Biochemist: The target is an AlpA family phage regulatory protein from Spongiibacter: MPEREILNREEVAALLGIAPQSLTNRIARGGPFPPYRELSPRCRVWLRSDVESWISTMPKRASASRKARNFRAAR

The starting antibody Fv, numbered sequentially along each chain, is: VH: QVQLQESGPGLVKPSQTLSLTCTVSGYSITSVASWNWIRQHPGKGLEWIGYILSAGLTSYNPSLKSRVTISRDTSKNQFSLKLSSVTAADTAVYYCARRHRDDDYWGQGTLVTVSS VL: DVVMTQSPLSLPVTLGQPASISCRSSQSLVLIEGLNFLEWFQQRPGQSPRLLIYGASNRASGVPDRFSGSGSGTDFTLKISRVEAEDVGVYYCYQTYKSPYTFGQGTKLEIK

A model of the two together, with the target as the first chain:
Amino acid sequence: MPEREILNREEVAALLGIAPQSLTNRIARGGPFPPYRELSPRCRVWLRSDVESWISTMPKRASASRKARNFRAAR
Amino acid sequence: QVQLQESGPGLVKPSQTLSLTCTVSGYSITSVASWNWIRQHPGKGLEWIGYILSAGLTSYNPSLKSRVTISRDTSKNQFSLKLSSVTAADTAVYYCARRHRDDDYWGQGTLVTVSS
Amino acid sequence: DVVMTQSPLSLPVTLGQPASISCRSSQSLVLIEGLNFLEWFQQRPGQSPRLLIYGASNRASGVPDRFSGSGSGTDFTLKISRVEAEDVGVYYCYQTYKSPYTFGQGTKLEIK
Repeated sequence: MPEREILNREEVAALLGIAPQSLTNRIARGGPFPPYRELSPRCRVWLRSDVESWISTMPKRASASRKARNFRAAR
Repeated sequence: QVQLQESGPGLVKPSQTLSLTCTVSGYSITSVASWNWIRQHPGKGLEWIGYILSAGLTSYNPSLKSRVTISRDTSKNQFSLKLSSVTAADTAVYYCARRHRDDDYWGQGTLVTVSS
Repeated sequence: DVVMTQSPLSLPVTLGQPASISCRSSQSLVLIEGLNFLEWFQQRPGQSPRLLIYGASNRASGVPDRFSGSGSGTDFTLKISRVEAEDVGVYYCYQTYKSPYTFGQGTKLEIK
């Protein structure tokens, strides 16, 4: 059931290879971030498979590890 | 091999709801990808309408957000577009597309004309 | 919204000659060095769009090596080293940096 797993900000940031504050900053500035669901005005949640689907639309470099490298470097 | 095909009425009257379905074969719509609707106005460029992700999260172009719904039927391997309160400005060729960074599959497109 | 501006809008080219299409975005599309949220699409007459280039410079599967993309930040270029008859169509740049995702106006490539 990983594709239905609910993730918080820290877990999404880890999947992206960035600090949680960097994710918060991207959301505030409208930069690239996976879309989320709001359970309440102050409660954002992500589903793992939606995050992974969003990641699949992101650009990558030609190297063998480019997906992981791209997200880690984006911090 | 992955194929996408748009279906729905080619003629819609003003104020009605435009409804299109994309039938996907060769790939599950619950697999990791984004499932997009994009339209092309006559003699003009392309406009992104929105997408639905593998667990059902949607994102819409803000210019259309109040009128658009993208949904899916996983049992039929289909995803759909509804656009309410249409006007002549909504006349376009509508495409469904699977977006994955190094793979890209588009339907052939379907012309929808909004006319009385 | 991120505005994507292409130049030229019409590009007549002699067969076998190079072609170059410029795309400028109203804001930066780079997240980090080497990671630009910029794509190029080709639409041949009567066909659906086809992805040519993603990440500003990576050719999509099945795209001939005469197509190349370059640029970073706000200025991007698509080049065709030697234009062939099958290259006739409209070329679009497209950004996925922030919603709404937006296309350029298109550049119509014609053989003169």

Structural biologist: All structures and binding effects here are computed predictions, not measurements.

Biochemist: What is the verdict on heavy G56L?

Structural biologist: Unfavourable; predicted binding goes down. Glycine in CDR-H2 only grazes target R37 and D50, and leucine has no reliable placement. There may be little room for a side chain. The starting design remains the baseline.

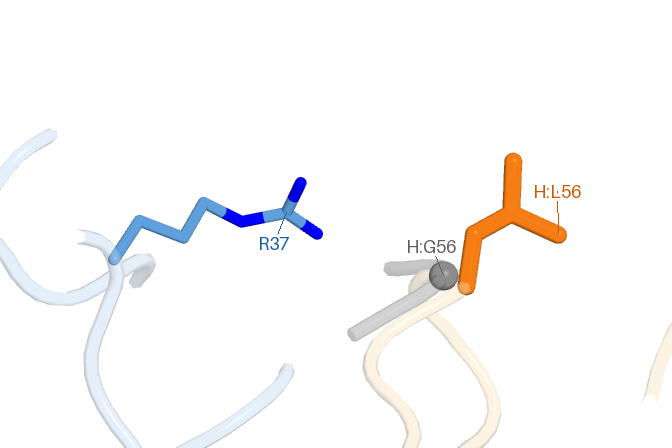
Heavy G56L near target R37, with the old side chain gray, the new one orange and target residues blue. Here and below, any dashes link polar atoms that lie close in one sampled model; the text follows the consensus of the predictions, so the two can differ.

Biochemist: Is light Y101F beneficial, detrimental or neutral?

Structural biologist: Neutral, as modelled. This CDR-L3 tyrosine just brushes target W54, and phenylalanine makes no lasting contact, so the hydroxyl seems dispensable. The baseline stands.

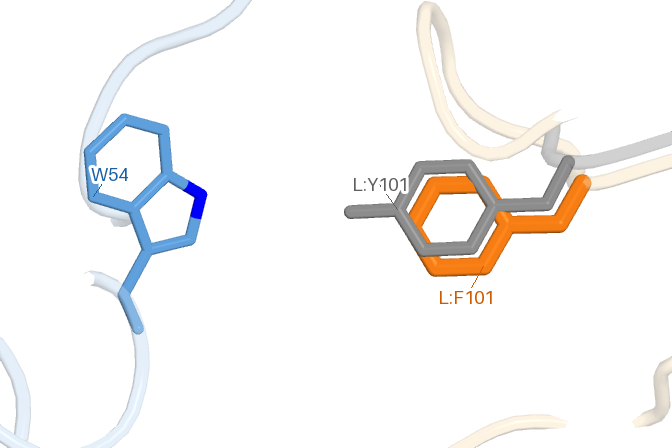
Light Y101F with target W54.

Biochemist: The heavy A55T candidate and the baseline bind about equally. True or false?

Structural biologist: False; it is predicted to bind worse. This CDR-H2 alanine lies against target L47 while its backbone hydrogen-bonds to R37 and D50. Threonine's placement is uncertain, but its branching may crowd that close approach. Alanine stays.

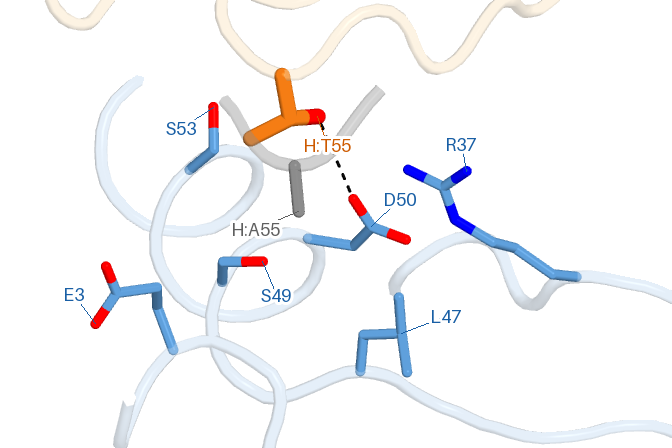
Heavy A55T with target R37, L47 and D50.

Biochemist: Does light F37D improve, impair or maintain binding?

Structural biologist: It likely impairs it. The CDR-L1 phenylalanine rests against target P32, M58 and P59. Aspartate yields no dependable model, and a small charged group presumably suits this nonpolar patch poorly. Phenylalanine stays.

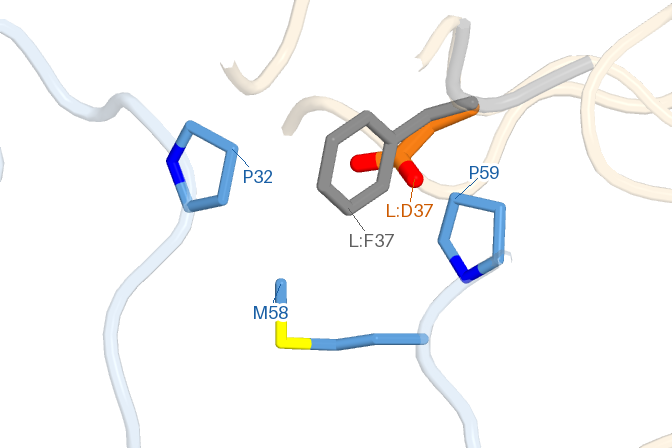
Light F37D laid onto the earlier design's pose, with target P32, M58 and P59.

Biochemist: Does heavy V32Y outperform the baseline?

Structural biologist: Yes, in the predictions. Valine in CDR-H1 reaches only target E52. Tyrosine spreads along that helix over S49, E52 and S53, and its backbone hydrogen-bonds to S56. The wider coverage probably helps, and this becomes the baseline.

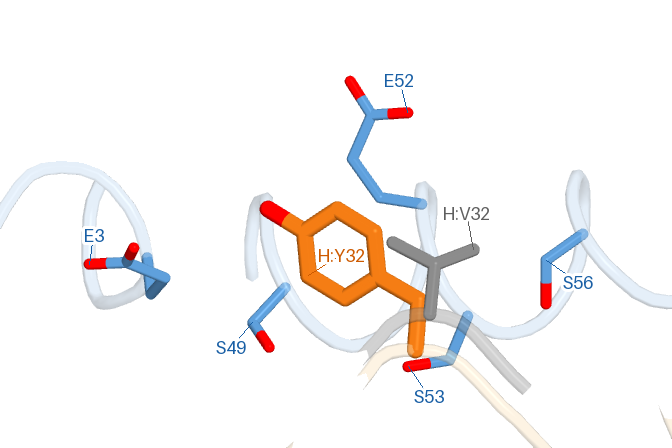
Heavy V32Y with target S49, E52, S53 and S56.

Biochemist: Which way does light Y97H push binding?

Structural biologist: Sharply downward, by prediction. This CDR-L3 tyrosine hydrogen-bonds to target R29 and leans on P32. Histidine cannot be placed with confidence; its smaller, more polar ring may serve neither role well. Tyrosine stays.

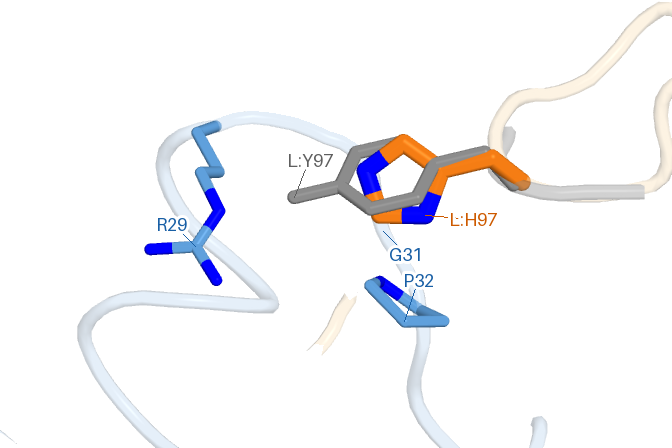
Light Y97H laid onto the earlier design's pose, with target R29, G31 and P32.

Biochemist: How would you judge heavy S54R?

Structural biologist: Favourable; predicted binding goes up. Serine in CDR-H2 hydrogen-bonds to target S49 and S53. Arginine keeps a bond to S49 and forms a salt bridge with E3, so positive charge seems to suit this acidic neighbourhood. Heavy R101 also gains contact with target M58, although some CDR-H2 contacts drop away. This is the new baseline.

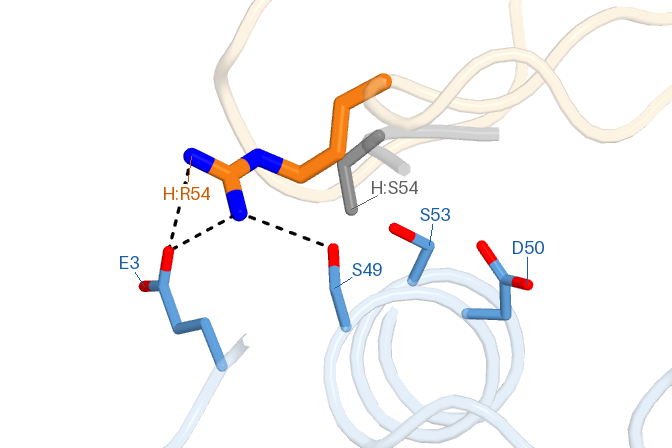
Heavy S54R with target E3, S49, D50 and S53.

Biochemist: Which label fits light N36R: beneficial, detrimental or neutral?

Structural biologist: Neutral, the models suggest. Asparagine in CDR-L1 skims target P59, and arginine merely skims P59 and A62, finding no charged partner. The mutation is not kept.

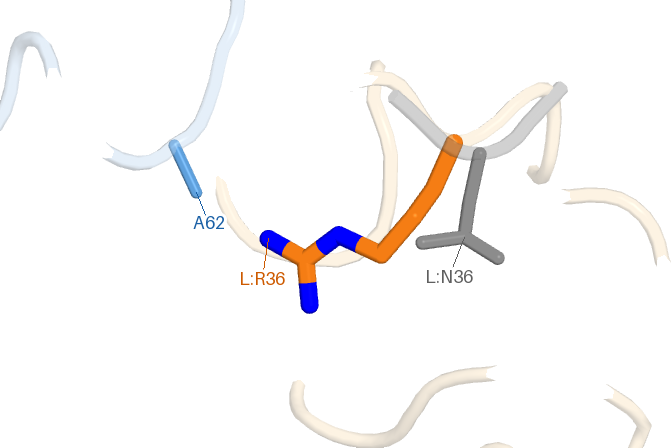
Light N36R with target A62.

Biochemist: Heavy L57T leaves binding about the same. True or false?

Structural biologist: False; it is expected to bind better. Leucine in CDR-H2 lies against target P35, R37 and D50. Threonine contacts P35, Y36 and D50, hydrogen-bonding to D50 through both side chain and backbone. A hydroxyl plausibly suits that carboxylate better than a hydrocarbon does. Nearby, heavy Y51 and L53 settle against P35, while heavy R54 loses its bond to S49. This becomes the baseline.

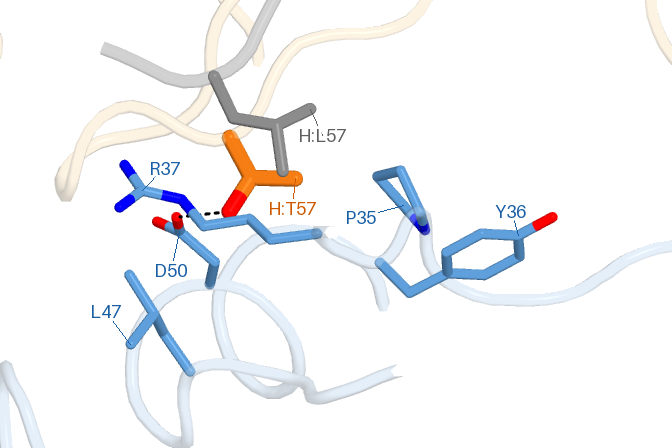
Heavy L57T with target P35, Y36, R37 and D50.

Biochemist: Would heavy R54D improve, impair or maintain binding?

Structural biologist: It likely impairs it severely. In the current baseline, arginine lies along target S49 and S53, its backbone bonded to D50. Aspartate has no trustworthy placement, but repulsion from target E3 and D50 would fit the order of arginine over serine, with aspartate faring badly. Arginine stays.

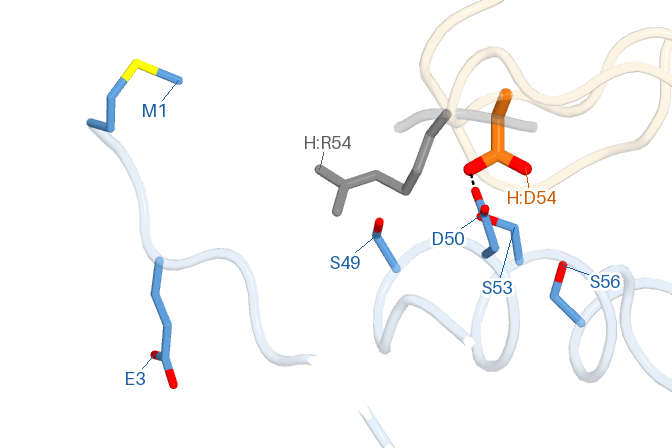
Heavy R54D with target E3, S49, D50 and S53.

Biochemist: Does heavy A55R beat the baseline?

Structural biologist: No, its predicted binding is far worse. Arginine gains a salt bridge to target E5 and touches S49, but alanine's backbone bonds to R37 and D50 vanish, as do those from heavy R54 and G56 to D50. As with threonine, extra bulk seems to disturb the loop's fit. Alanine stays.

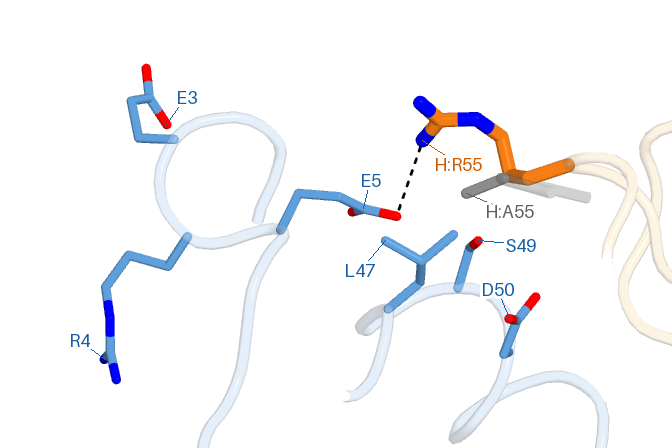
Heavy A55R with target E5, S49 and D50.

Biochemist: In which direction does light F37L move binding?

Structural biologist: Downward, as computed. Leucine retains target M58 and P59 but loses P32, and heavy R101 loses contact with target I55 and M58. Taken with the aspartate result, this suggests the patch needs a broad ring as well as hydrophobicity. The baseline holds.

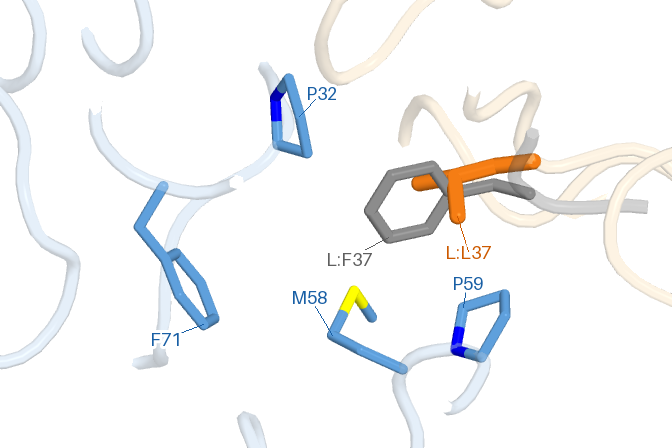
Light F37L with target P32, M58 and P59.

Biochemist: What is your verdict on heavy R101Q?

Structural biologist: Unfavourable; modelled binding falls. This CDR-H3 arginine runs along target S56, M58, P59 and K60, hydrogen-bonding to the backbones of I55, S56 and M58. Glutamine keeps the S56 and M58 bonds and touches K60, but loses I55 and much of the packing, probably through shorter reach. Arginine stays.

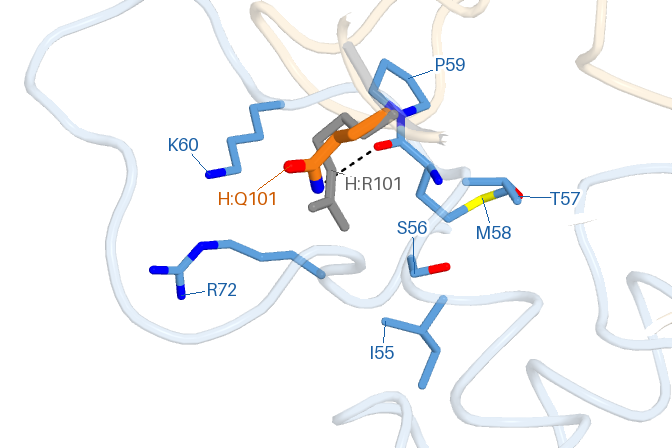
Heavy R101Q with target I55, S56, M58, P59 and K60.

Biochemist: Would you call light I32L beneficial, detrimental or neutral?

Structural biologist: Neutral, by prediction. Isoleucine in CDR-L1 leans on target R61, while leucine has no persistent partner. That contact appears to matter little, and the baseline is unchanged.

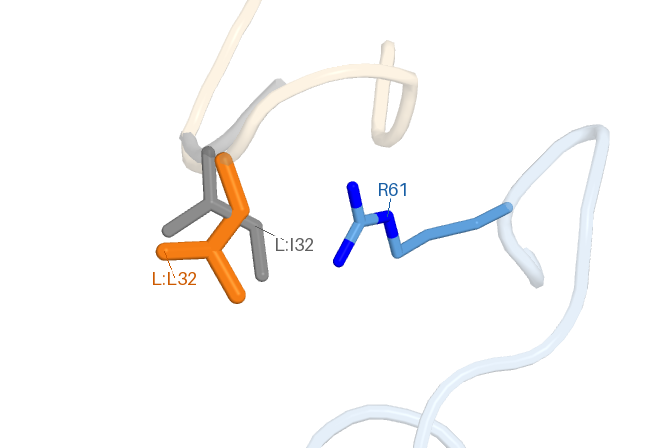
Light I32L with target R61.

Biochemist: Light I32S and the baseline bind about equally. True or false?

Structural biologist: True, in the models. Serine also gives up target R61, and the backbone bond from light G34 to target A62 goes too. Even a small polar residue seems tolerated at this edge. Isoleucine stays.

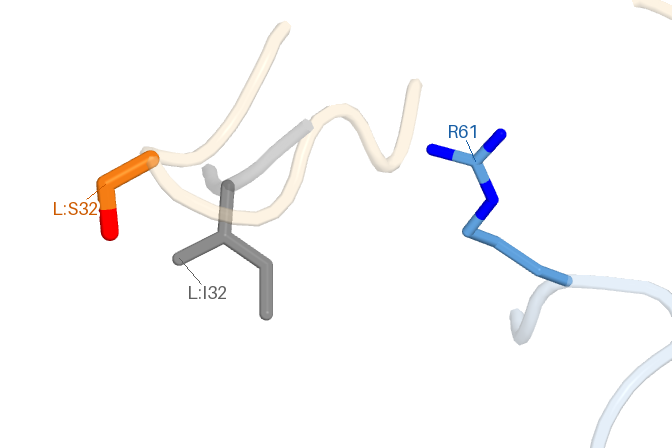
Light I32S with target R61.

Biochemist: Do you expect light L35F to improve, impair or maintain binding?

Structural biologist: It likely impairs it greatly. This CDR-L1 leucine fits against target P59, K60 and R61, whereas phenylalanine keeps only P59. Heavy-chain contacts with target E52 and P35 also disappear, so the rigid ring may shift the wider fit. Leucine stays.

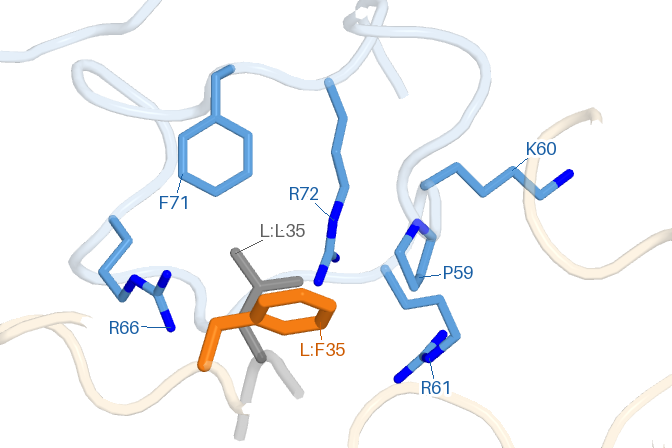
Light L35F with target P59, K60 and R61.

Biochemist: Does heavy Y32Q do better than the baseline?

Structural biologist: No, they are predicted to perform alike. Glutamine loses the hydrogen bonds to target E52 and S56 but still lies against E52 and S53. Both residues reach S53, unlike valine, so length may count for more than the ring or those bonds. Tyrosine stays.

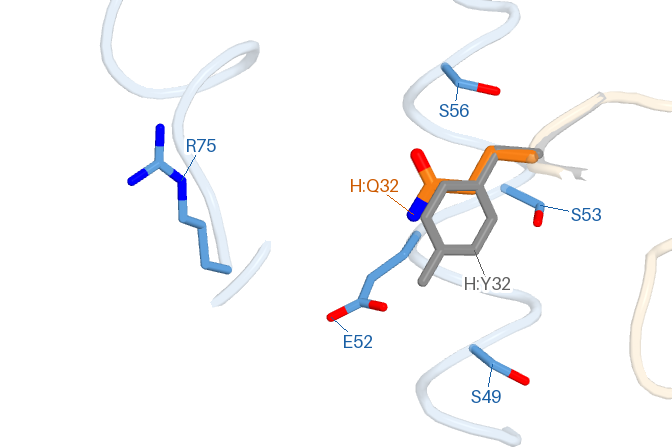
Heavy Y32Q with target E52, S53 and S56.

Biochemist: Where does heavy G56D send binding?

Structural biologist: Downward, in the predictions. Glycine's backbone now hydrogen-bonds to target D50. Aspartate loses that bond and only grazes R4, R37 and D50. Charge repulsion may contribute, but uncharged leucine also fares worse, which points to a need for glycine's small size or flexibility. Glycine stays.

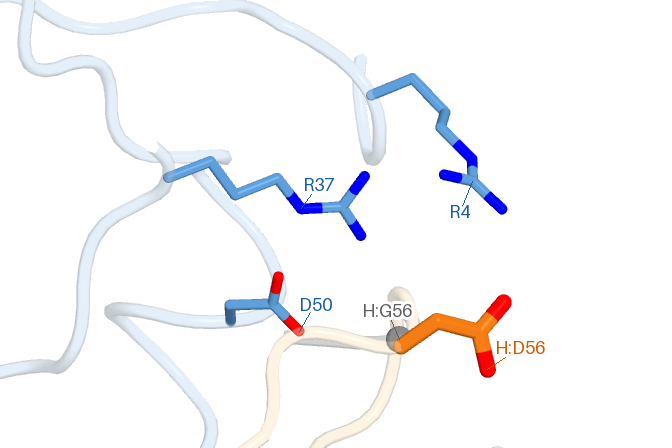
Heavy G56D with target R4, R37 and D50.

Biochemist: Which design is best overall?

Structural biologist: The one carrying heavy V32Y/S54R/L57T, with a confidently modelled interface and far better predicted binding than the start: VH: QVQLQESGPGLVKPSQTLSLTCTVSGYSITSYASWNWIRQHPGKGLEWIGYILRAGTTSYNPSLKSRVTISRDTSKNQFSLKLSSVTAADTAVYYCARRHRDDDYWGQGTLVTVSS VL: DVVMTQSPLSLPVTLGQPASISCRSSQSLVLIEGLNFLEWFQQRPGQSPRLLIYGASNRASGVPDRFSGSGSGTDFTLKISRVEAEDVGVYYCYQTYKSPYTFGQGTKLEIK

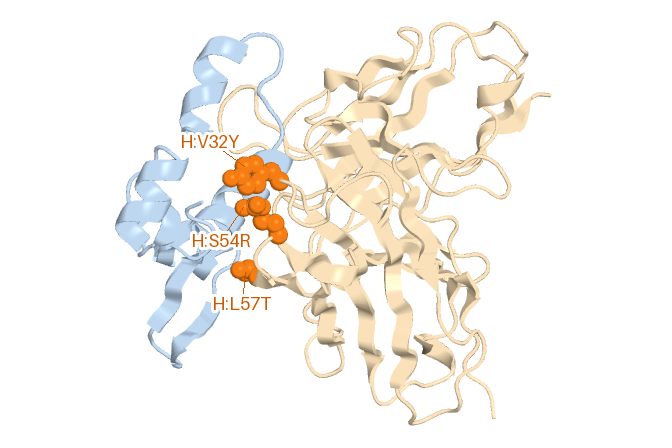
The final complex, with the target pale blue, the binder pale orange and side chains that differ from the start as orange spheres.

Biochemist: What does this target want from a binder?

Structural biologist: The predictions favour a close-fitting CDR-H2 around target D50: arginine at heavy 54, small alanine and glycine at 55 and 56, and threonine's hydroxyl at 57. Along the neighbouring helix and the loop after it, they favour tyrosine or glutamine at heavy 32 and a long arginine at heavy 101. Around target P32 and M58 to R61, they favour tyrosine at light 97, phenylalanine at light 37 and leucine at light 35. Light 32, 36 and 101 tolerate the mutations tried.

They argue against an acid at heavy 54, smaller residues at light 37, light 97 or heavy 101, and extra bulk at heavy 55, heavy 56 or light 35, even where it brings a new salt bridge.